# Designing a nanobody against a BlaI/MecI/CopY family regulator

The target is a BlaI/MecI/CopY family transcriptional regulator from Eubacteriales: MERKKTRLNESEMKVMQIIWNAGHPITGQQVLGQITEQYKGSWHPRTIYPLMRKLSEKGMIRDVGSARVGKVYARQFLPAISRPEYMALRIMETLPEAELPQFLSYFSY

The starting nanobody, numbered sequentially along its chain, is: EVQLVESGGGLVQTGDSLRLSCAASGSTHSFTFQAWFRQAPGKQRELVARVILGSSPKYADFAKVRFTISRDTAKQTVYLQMSSLRPEDTAVYYCAVFVFGRAYWGQGTQVTVSS

Modelled complex:
Amino acid sequence: MERKKTRLNESEMKVMQIIWNAGHPITGQQVLGQITEQYKGSWHPRTIYPLMRKLSEKGMIRDVGSARVGKVYARQFLPAISRPEYMALRIMETLPEAELPQFLSYFSY
Amino acid sequence: EVQLVESGGGLVQTGDSLRLSCAASGSTHSFTFQAWFRQAPGKQRELVARVILGSSPKYADFAKVRFTISRDTAKQTVYLQMSSLRPEDTAVYYCAVFVFGRAYWGQGTQVTVSS
């Protein structure tokens, strides 16, 4: 019954919190390090990289190029959508439809 | 600034189809919310269809079978395909988008369905 694709699951949200808080382009390895430090759970490259690909496909993060990390190049990412904007979209998804025009008016000039 | 221009409205007969377009200019960023609303004379503006973050579209009950929202992100254009039109669909149709925390509305396109 519930809507999908716009709601992030728990792991996706934890990754987004790391990326939103980073304040700079961030690699998957950096996300893995920070998420492991900040959240309990079994975090592994096999988990993180698919999550980040999924977030990119959902339009939540964007690839901003590669950087050299040790012996290899790694892709770097930034948020494509700010945390406040994402929260506004979540509100719009749950509001009664009759209230959407009024909600949008608070964001219009 | 983002500007939205609706087109494709007009006078049609019951049972006809129309495709409305909403072309956006002034921004190169992806829209995170795209919607069509309509307002008939003497009525409040009501949702027809919306898409949030590329999710599956959500439709108002009256539109669920007969109308389809779609988009062309390369052209920054949102469409509303309307089929099996009825006189009750007569209204001004507006598109709305959300980008960078701002909501933008077009000026509307009139759809008139005669019996």

All structures and outcomes here come from computer prediction, and none has been measured in the laboratory.

1. What happens when Phe98, in the binder's CDR3, is mutated to Lys? Computed binding goes down sharply. Phe98 lies against target Glu85, Ala88, Met92 and Phe107, and with Lys the nanobody cannot be placed reliably. This largely nonpolar patch probably suits a ring better than a charge. The starting design remains the parent.

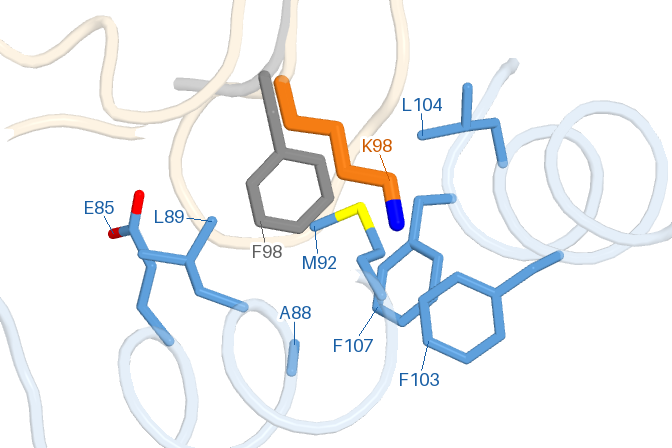
Phe98 to Lys is overlaid on the parent's pose, with the old side chain gray, the new one orange and target residues, including Met92 and Phe107, blue. Throughout, dashed lines are the polar contacts of just the one model drawn; the discussion ignores those that don't recur across predictions.

2. How does Tyr104 to Leu, also in CDR3, fare? Predicted affinity is about the same, so the parent stays. The Tyr only grazes target Tyr109 and the Leu makes no lasting contact, suggesting that this side chain contributes little.

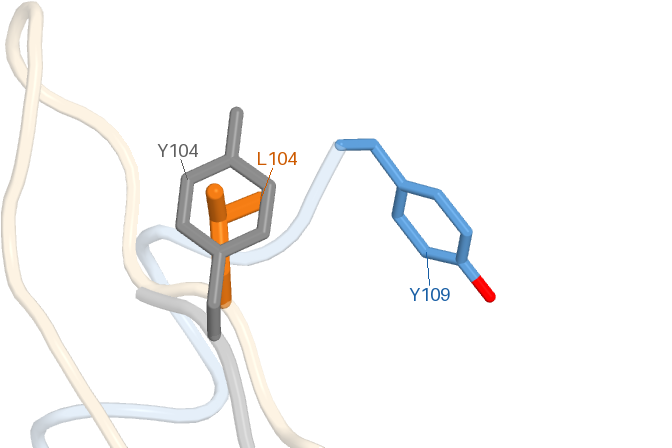
Tyr104 to Leu is shown with target Tyr109.

3. What comes of pairing Thr32 to Ser in CDR1 with Gly54 to Asn in CDR2? The pair is favored by the calculation and becomes the parent. Ser32 keeps the hydrogen bond to target Glu85 and the contact with Leu89, but loses Ile81. Where Gly had no steady partner, Asn54 hydrogen-bonds to the backbone of target Glu57 and rests against Lys58. Nearby, binder Ser55 and Ser56 engage target Lys5 and Lys4. A better anchored CDR2 is a plausible reason, though this design cannot separate the two mutations.

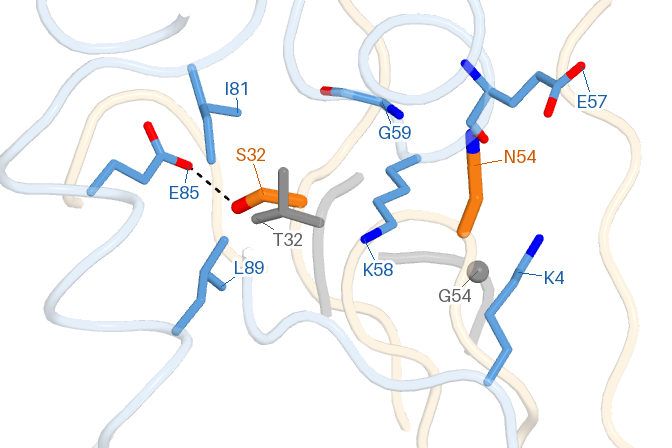
Thr32 to Ser and Gly54 to Asn are shown with target Glu57, Lys58, Glu85 and Leu89.

4. What does Ala103 to Asn do in CDR3? Computed binding holds level, and Ala stays. Both residues touch target Leu104 and Phe107 and form a backbone hydrogen bond with the latter. Asn adds hydrogen bonds to target Ser108, perhaps offset by binder Phe98 losing touch with target Ala88.

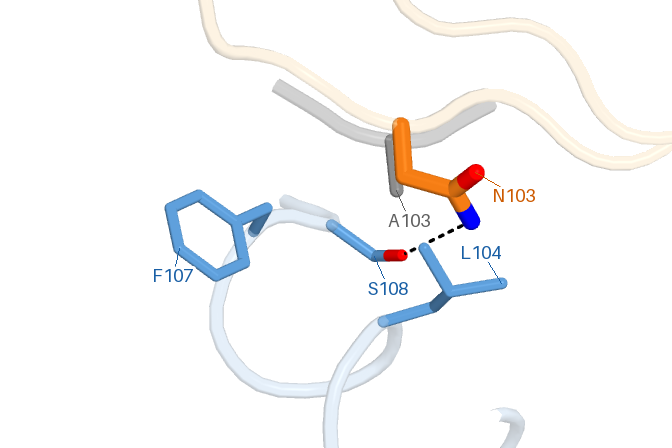
Ala103 to Asn is shown with target Leu104, Phe107 and Ser108.

5. How does Ile52 to Met in CDR2 compare with the parent? The calculation has no real preference, so Ile remains. Met keeps the contacts with target Thr6, Met92 and Glu93 while losing Leu89. Either hydrophobic side chain seems adequate here.

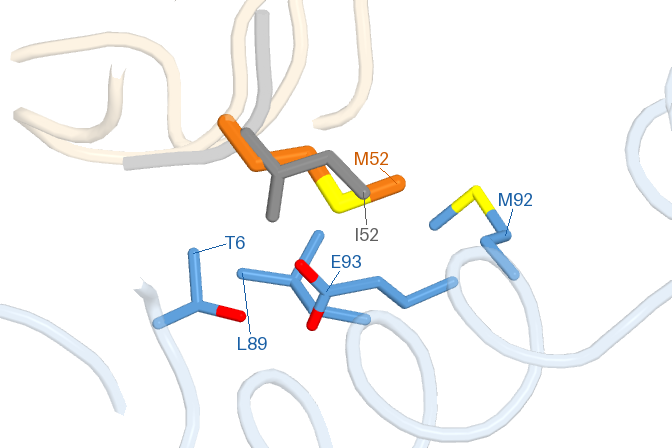
Ile52 to Met is shown with target Thr6, Leu89, Met92 and Glu93.

6. What is the effect of Phe100 to Gln in CDR3? Predicted affinity is higher, and this design becomes the parent. Both residues merely brush target Glu85, so the contacts do not explain the gain. A polar side chain may simply suit this edge of the interface better.

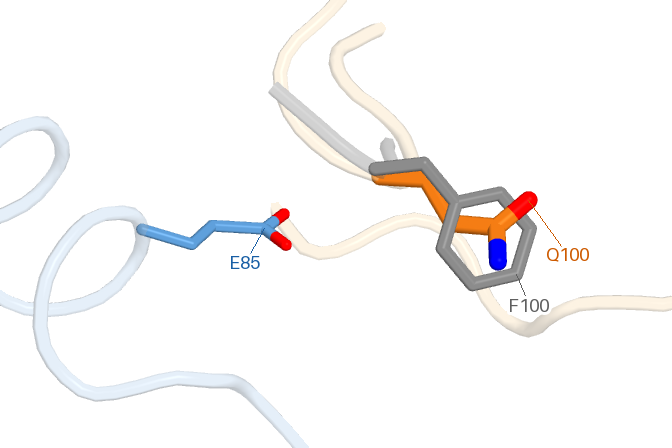
Phe100 to Gln is shown with target Glu85.

7. What if CDR2 takes both Asn54 to Phe and Ser55 to Gly? Computed binding is essentially unchanged, and neither is kept. Phe54 gives up the hydrogen bond to target Glu57 but lies against Thr6, Leu8 and Lys58, while Gly55 loosens the contact with target Lys5. The added packing may compensate for what is lost.

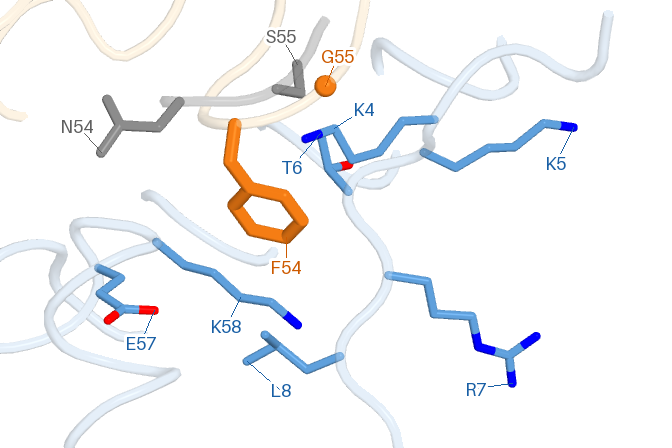
Asn54 to Phe and Ser55 to Gly are shown with target Lys5, Thr6, Leu8, Glu57 and Lys58.

8. How do Leu53 to Phe and Asn54 to Asp fare in the same loop? They are strongly disfavored by the calculation and are dropped. Phe53 meets target Thr6, Ile81 and Leu89 just as Leu does, but Asp54 loses target Glu57 and Lys58. The loop's contacts with target Lys4 and Lys5 also go, as does the salt bridge from binder Lys58 to target Glu97. Unlike Asn, the Asp side chain cannot donate a hydrogen bond, which may matter, but the bulkier Phe53 could share the blame.

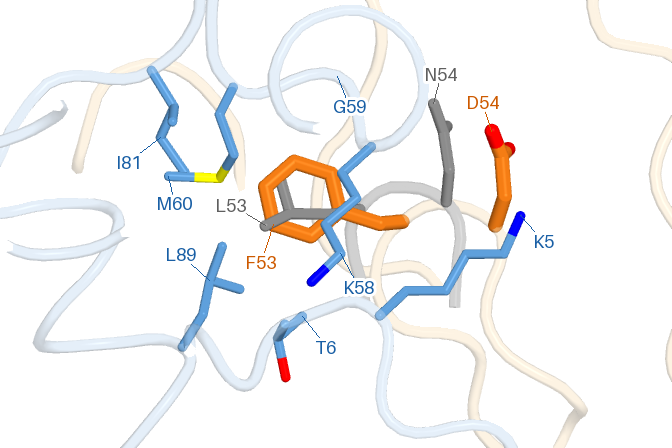
Leu53 to Phe and Asn54 to Asp are shown with target Thr6, Lys58, Ile81 and Leu89.

9. What follows from combining Ile52 to Met with Asn54 to Gly? Predicted affinity is much lower, so the parent stands. Gly54 loses target Glu57 and Lys58, Met52 loses target Thr6 and Met92, and binder Leu53 leaves target Thr6 and Leu89. Since Met52 alone is tolerated in design 5, removing the side chain at 54 is the likelier cause.

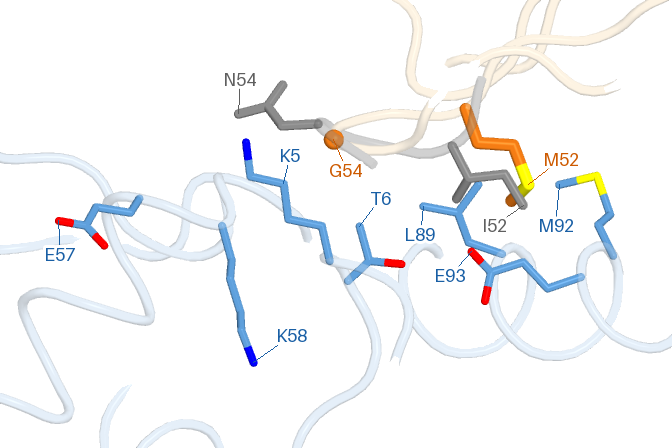
Ile52 to Met and Asn54 to Gly are shown with target Thr6, Glu57, Lys58, Leu89 and Glu93.

10. What about Phe33 to Trp in CDR1 with Arg102 to Tyr in CDR3? Expected affinity hardly moves, and the parent stays. Trp33 keeps target Met92 and Leu104 and trades Leu100 for Leu89, while Tyr102 leans on target Tyr109 as Arg does. Elsewhere, new hydrogen bonds to target Met92 and Glu85 may balance lost CDR2 contacts.

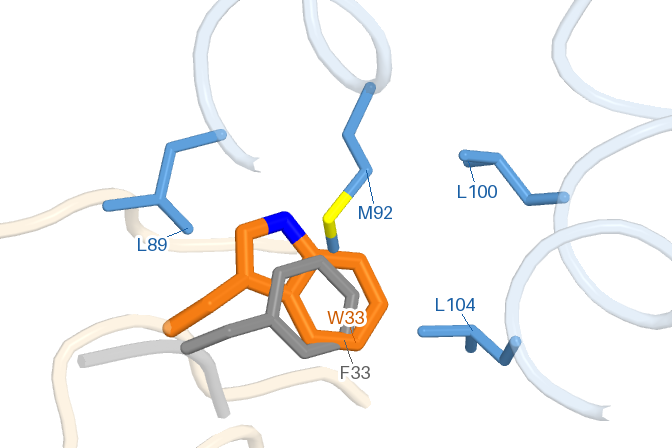
Phe33 to Trp is shown with target Leu89, Met92, Leu100 and Leu104.

11. What does Gln100 to Arg do? Computed binding stays about level, so Gln is retained. Despite its opposite charge, Arg only skims target Glu85, as Gln does, and forms no salt bridge.

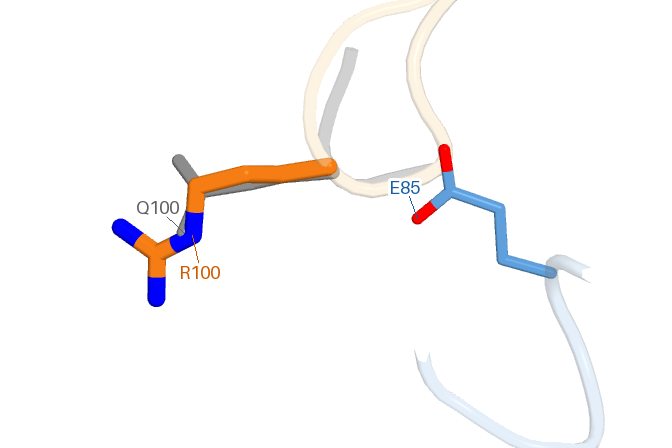
Gln100 to Arg is shown with target Glu85.

12. How does CDR3 respond to Phe98 to Gln with Arg102 to Asn? The pair is expected to reduce affinity greatly and is discarded. In the parent, Phe98 covers the patch around target Met92 and Phe107, and Arg102 touches target Tyr109. The new design has no dependable pose, but design 1 suggests that losing the ring could be enough.

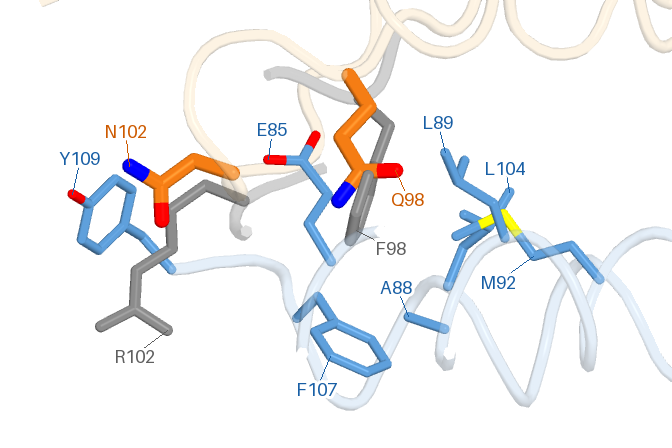
Phe98 to Gln and Arg102 to Asn are overlaid on the parent's pose beside target Met92, Phe107 and Tyr109.

13. What happens with Ser32 to Ala and Phe98 to Asp? Computed binding goes down steeply, and the parent is kept. Ala lacks the hydroxyl available for bonding to target Glu85, and Asp would put a negative charge beside that same acid and its nonpolar neighbors. Either could hurt, but the predicted complex is too uncertain to show how.

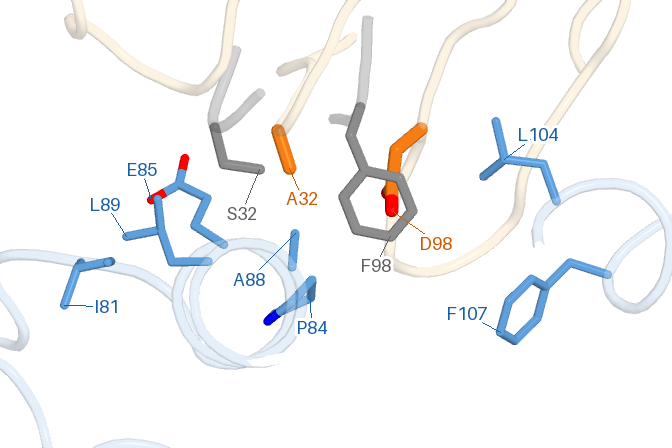
Ser32 to Ala and Phe98 to Asp are shown with target Glu85, Ala88, Leu89 and Phe107.

14. What do Gly101 to Ser and Arg102 to Ile bring to CDR3? Predicted affinity is similar, and neither is carried forward. Ser101 makes a backbone hydrogen bond to target Glu85, which Gly scarcely reaches, and Ile102 takes over the contact with target Tyr109. As in design 4, extra hydrogen bonding brings no clear gain.

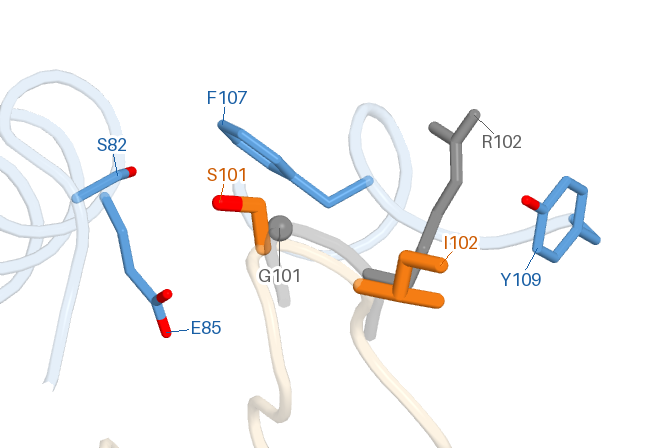
Gly101 to Ser and Arg102 to Ile are shown with target Glu85, Phe107 and Tyr109.

15. How does Gly101 to Leu fare? It is expected to enhance affinity, and this design becomes the parent. Gly makes only glancing contact with target Glu85 and Phe107, whereas Leu settles against both and against Pro84. Its branched, nonpolar side chain probably fills space that Gly and Ser leave open.

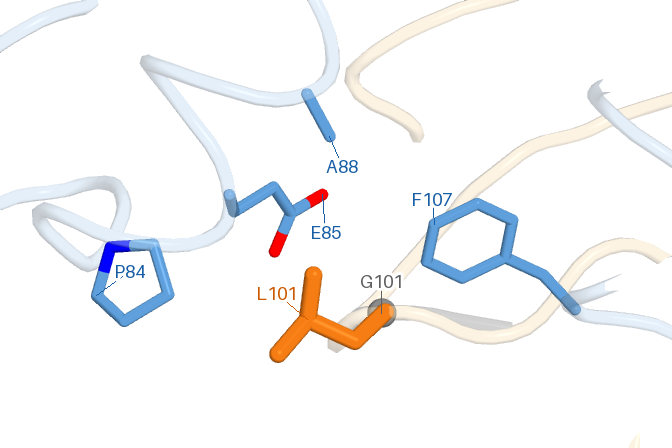
Gly101 to Leu is shown with target Pro84, Glu85, Ala88 and Phe107.

16. What results from Pro57 to Asn in CDR2 with Phe98 to Glu? The calculation heavily disfavors the pair, so the parent stays. Pro57 makes a backbone hydrogen bond to target Arg3, but with no trustworthy pose for the new design, that bond's fate is unknown. A charge replacing Phe98 against target Met92 and Phe107 is again the main suspect.

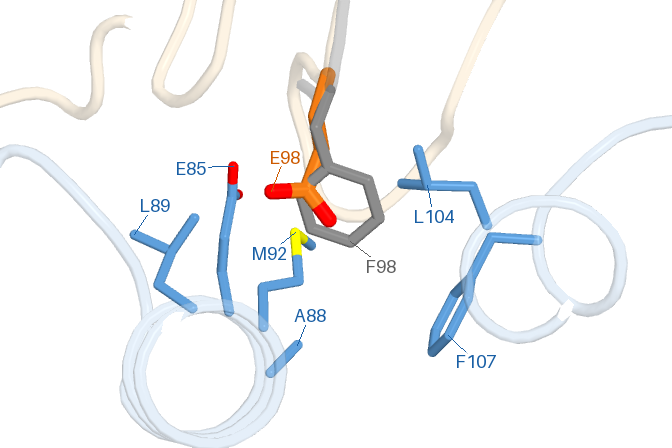
Phe98 to Glu is overlaid on the parent's pose beside target Glu85, Met92 and Phe107.

17. What about Ser30 to Pro in CDR1 together with Ala103 to Asn? Computed binding is little changed, and neither is adopted. Position 30 has no stable target contact either way. Asn103 preserves Ala's contacts with target Leu104 and Phe107 and again adds a hydrogen bond to Ser108 without evident benefit.

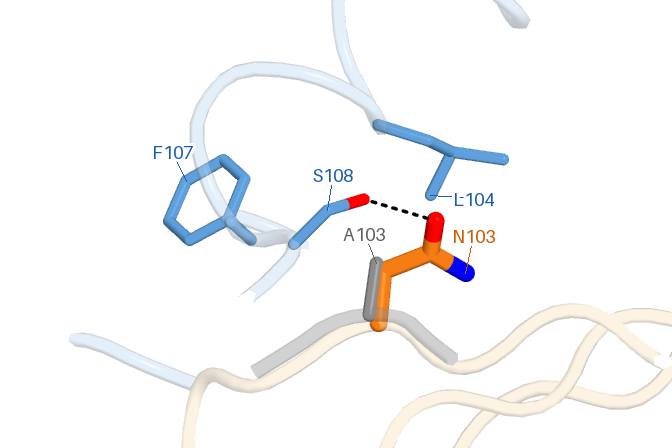
Ala103 to Asn is shown with target Leu104, Phe107 and Ser108.

The best overall is design 15, which carries Thr32 to Ser, Gly54 to Asn, Phe100 to Gln and Gly101 to Leu. Its interface is modelled with confidence, and its predicted affinity is far higher than the starting nanobody's.

Its sequence is: EVQLVESGGGLVQTGDSLRLSCAASGSTHSFSFQAWFRQAPGKQRELVARVILNSSPKYADFAKVRFTISRDTAKQTVYLQMSSLRPEDTAVYYCAVFVQLRAYWGQGTQVTVSS

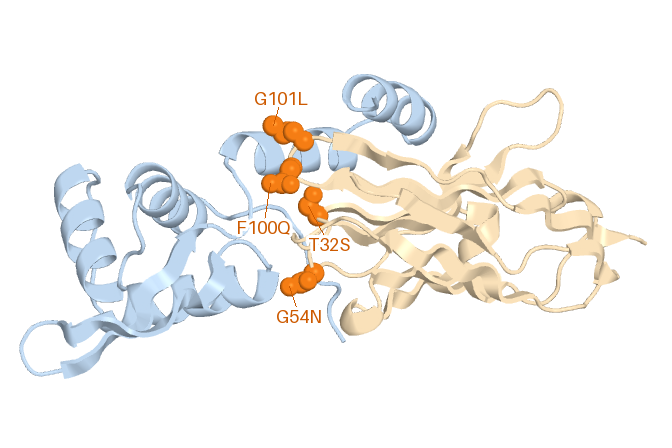
The whole final complex shows the target in pale blue and the binder in pale orange, with side chains that differ from the start as orange spheres.

The predictions favor a binder that covers the target's helical, nonpolar surface with hydrophobic side chains. Binder Phe98 is the clearest requirement, joined by an aromatic residue at 33, nonpolar residues at 52 and 53, and Leu at 101. Framework Phe37, Leu47 and Trp105 together cover target Leu100, Pro101 and Leu104, though no mutation tests them.

Around this core, the predictions favor binder Ser32 bonding to target Glu85, a side chain at 54 that reaches target Lys58 (Asn, or Phe alongside Gly55), and Gln or Arg over Phe at 100. Binder positions 30, 102, 103 and 104 tolerate the mutations tried, without gain. The calculations argue against charged or polar residues at 98, against combinations that place Gly or Asp at 54 and loosen CDR2, and against assuming that an added hydrogen bond will raise predicted affinity.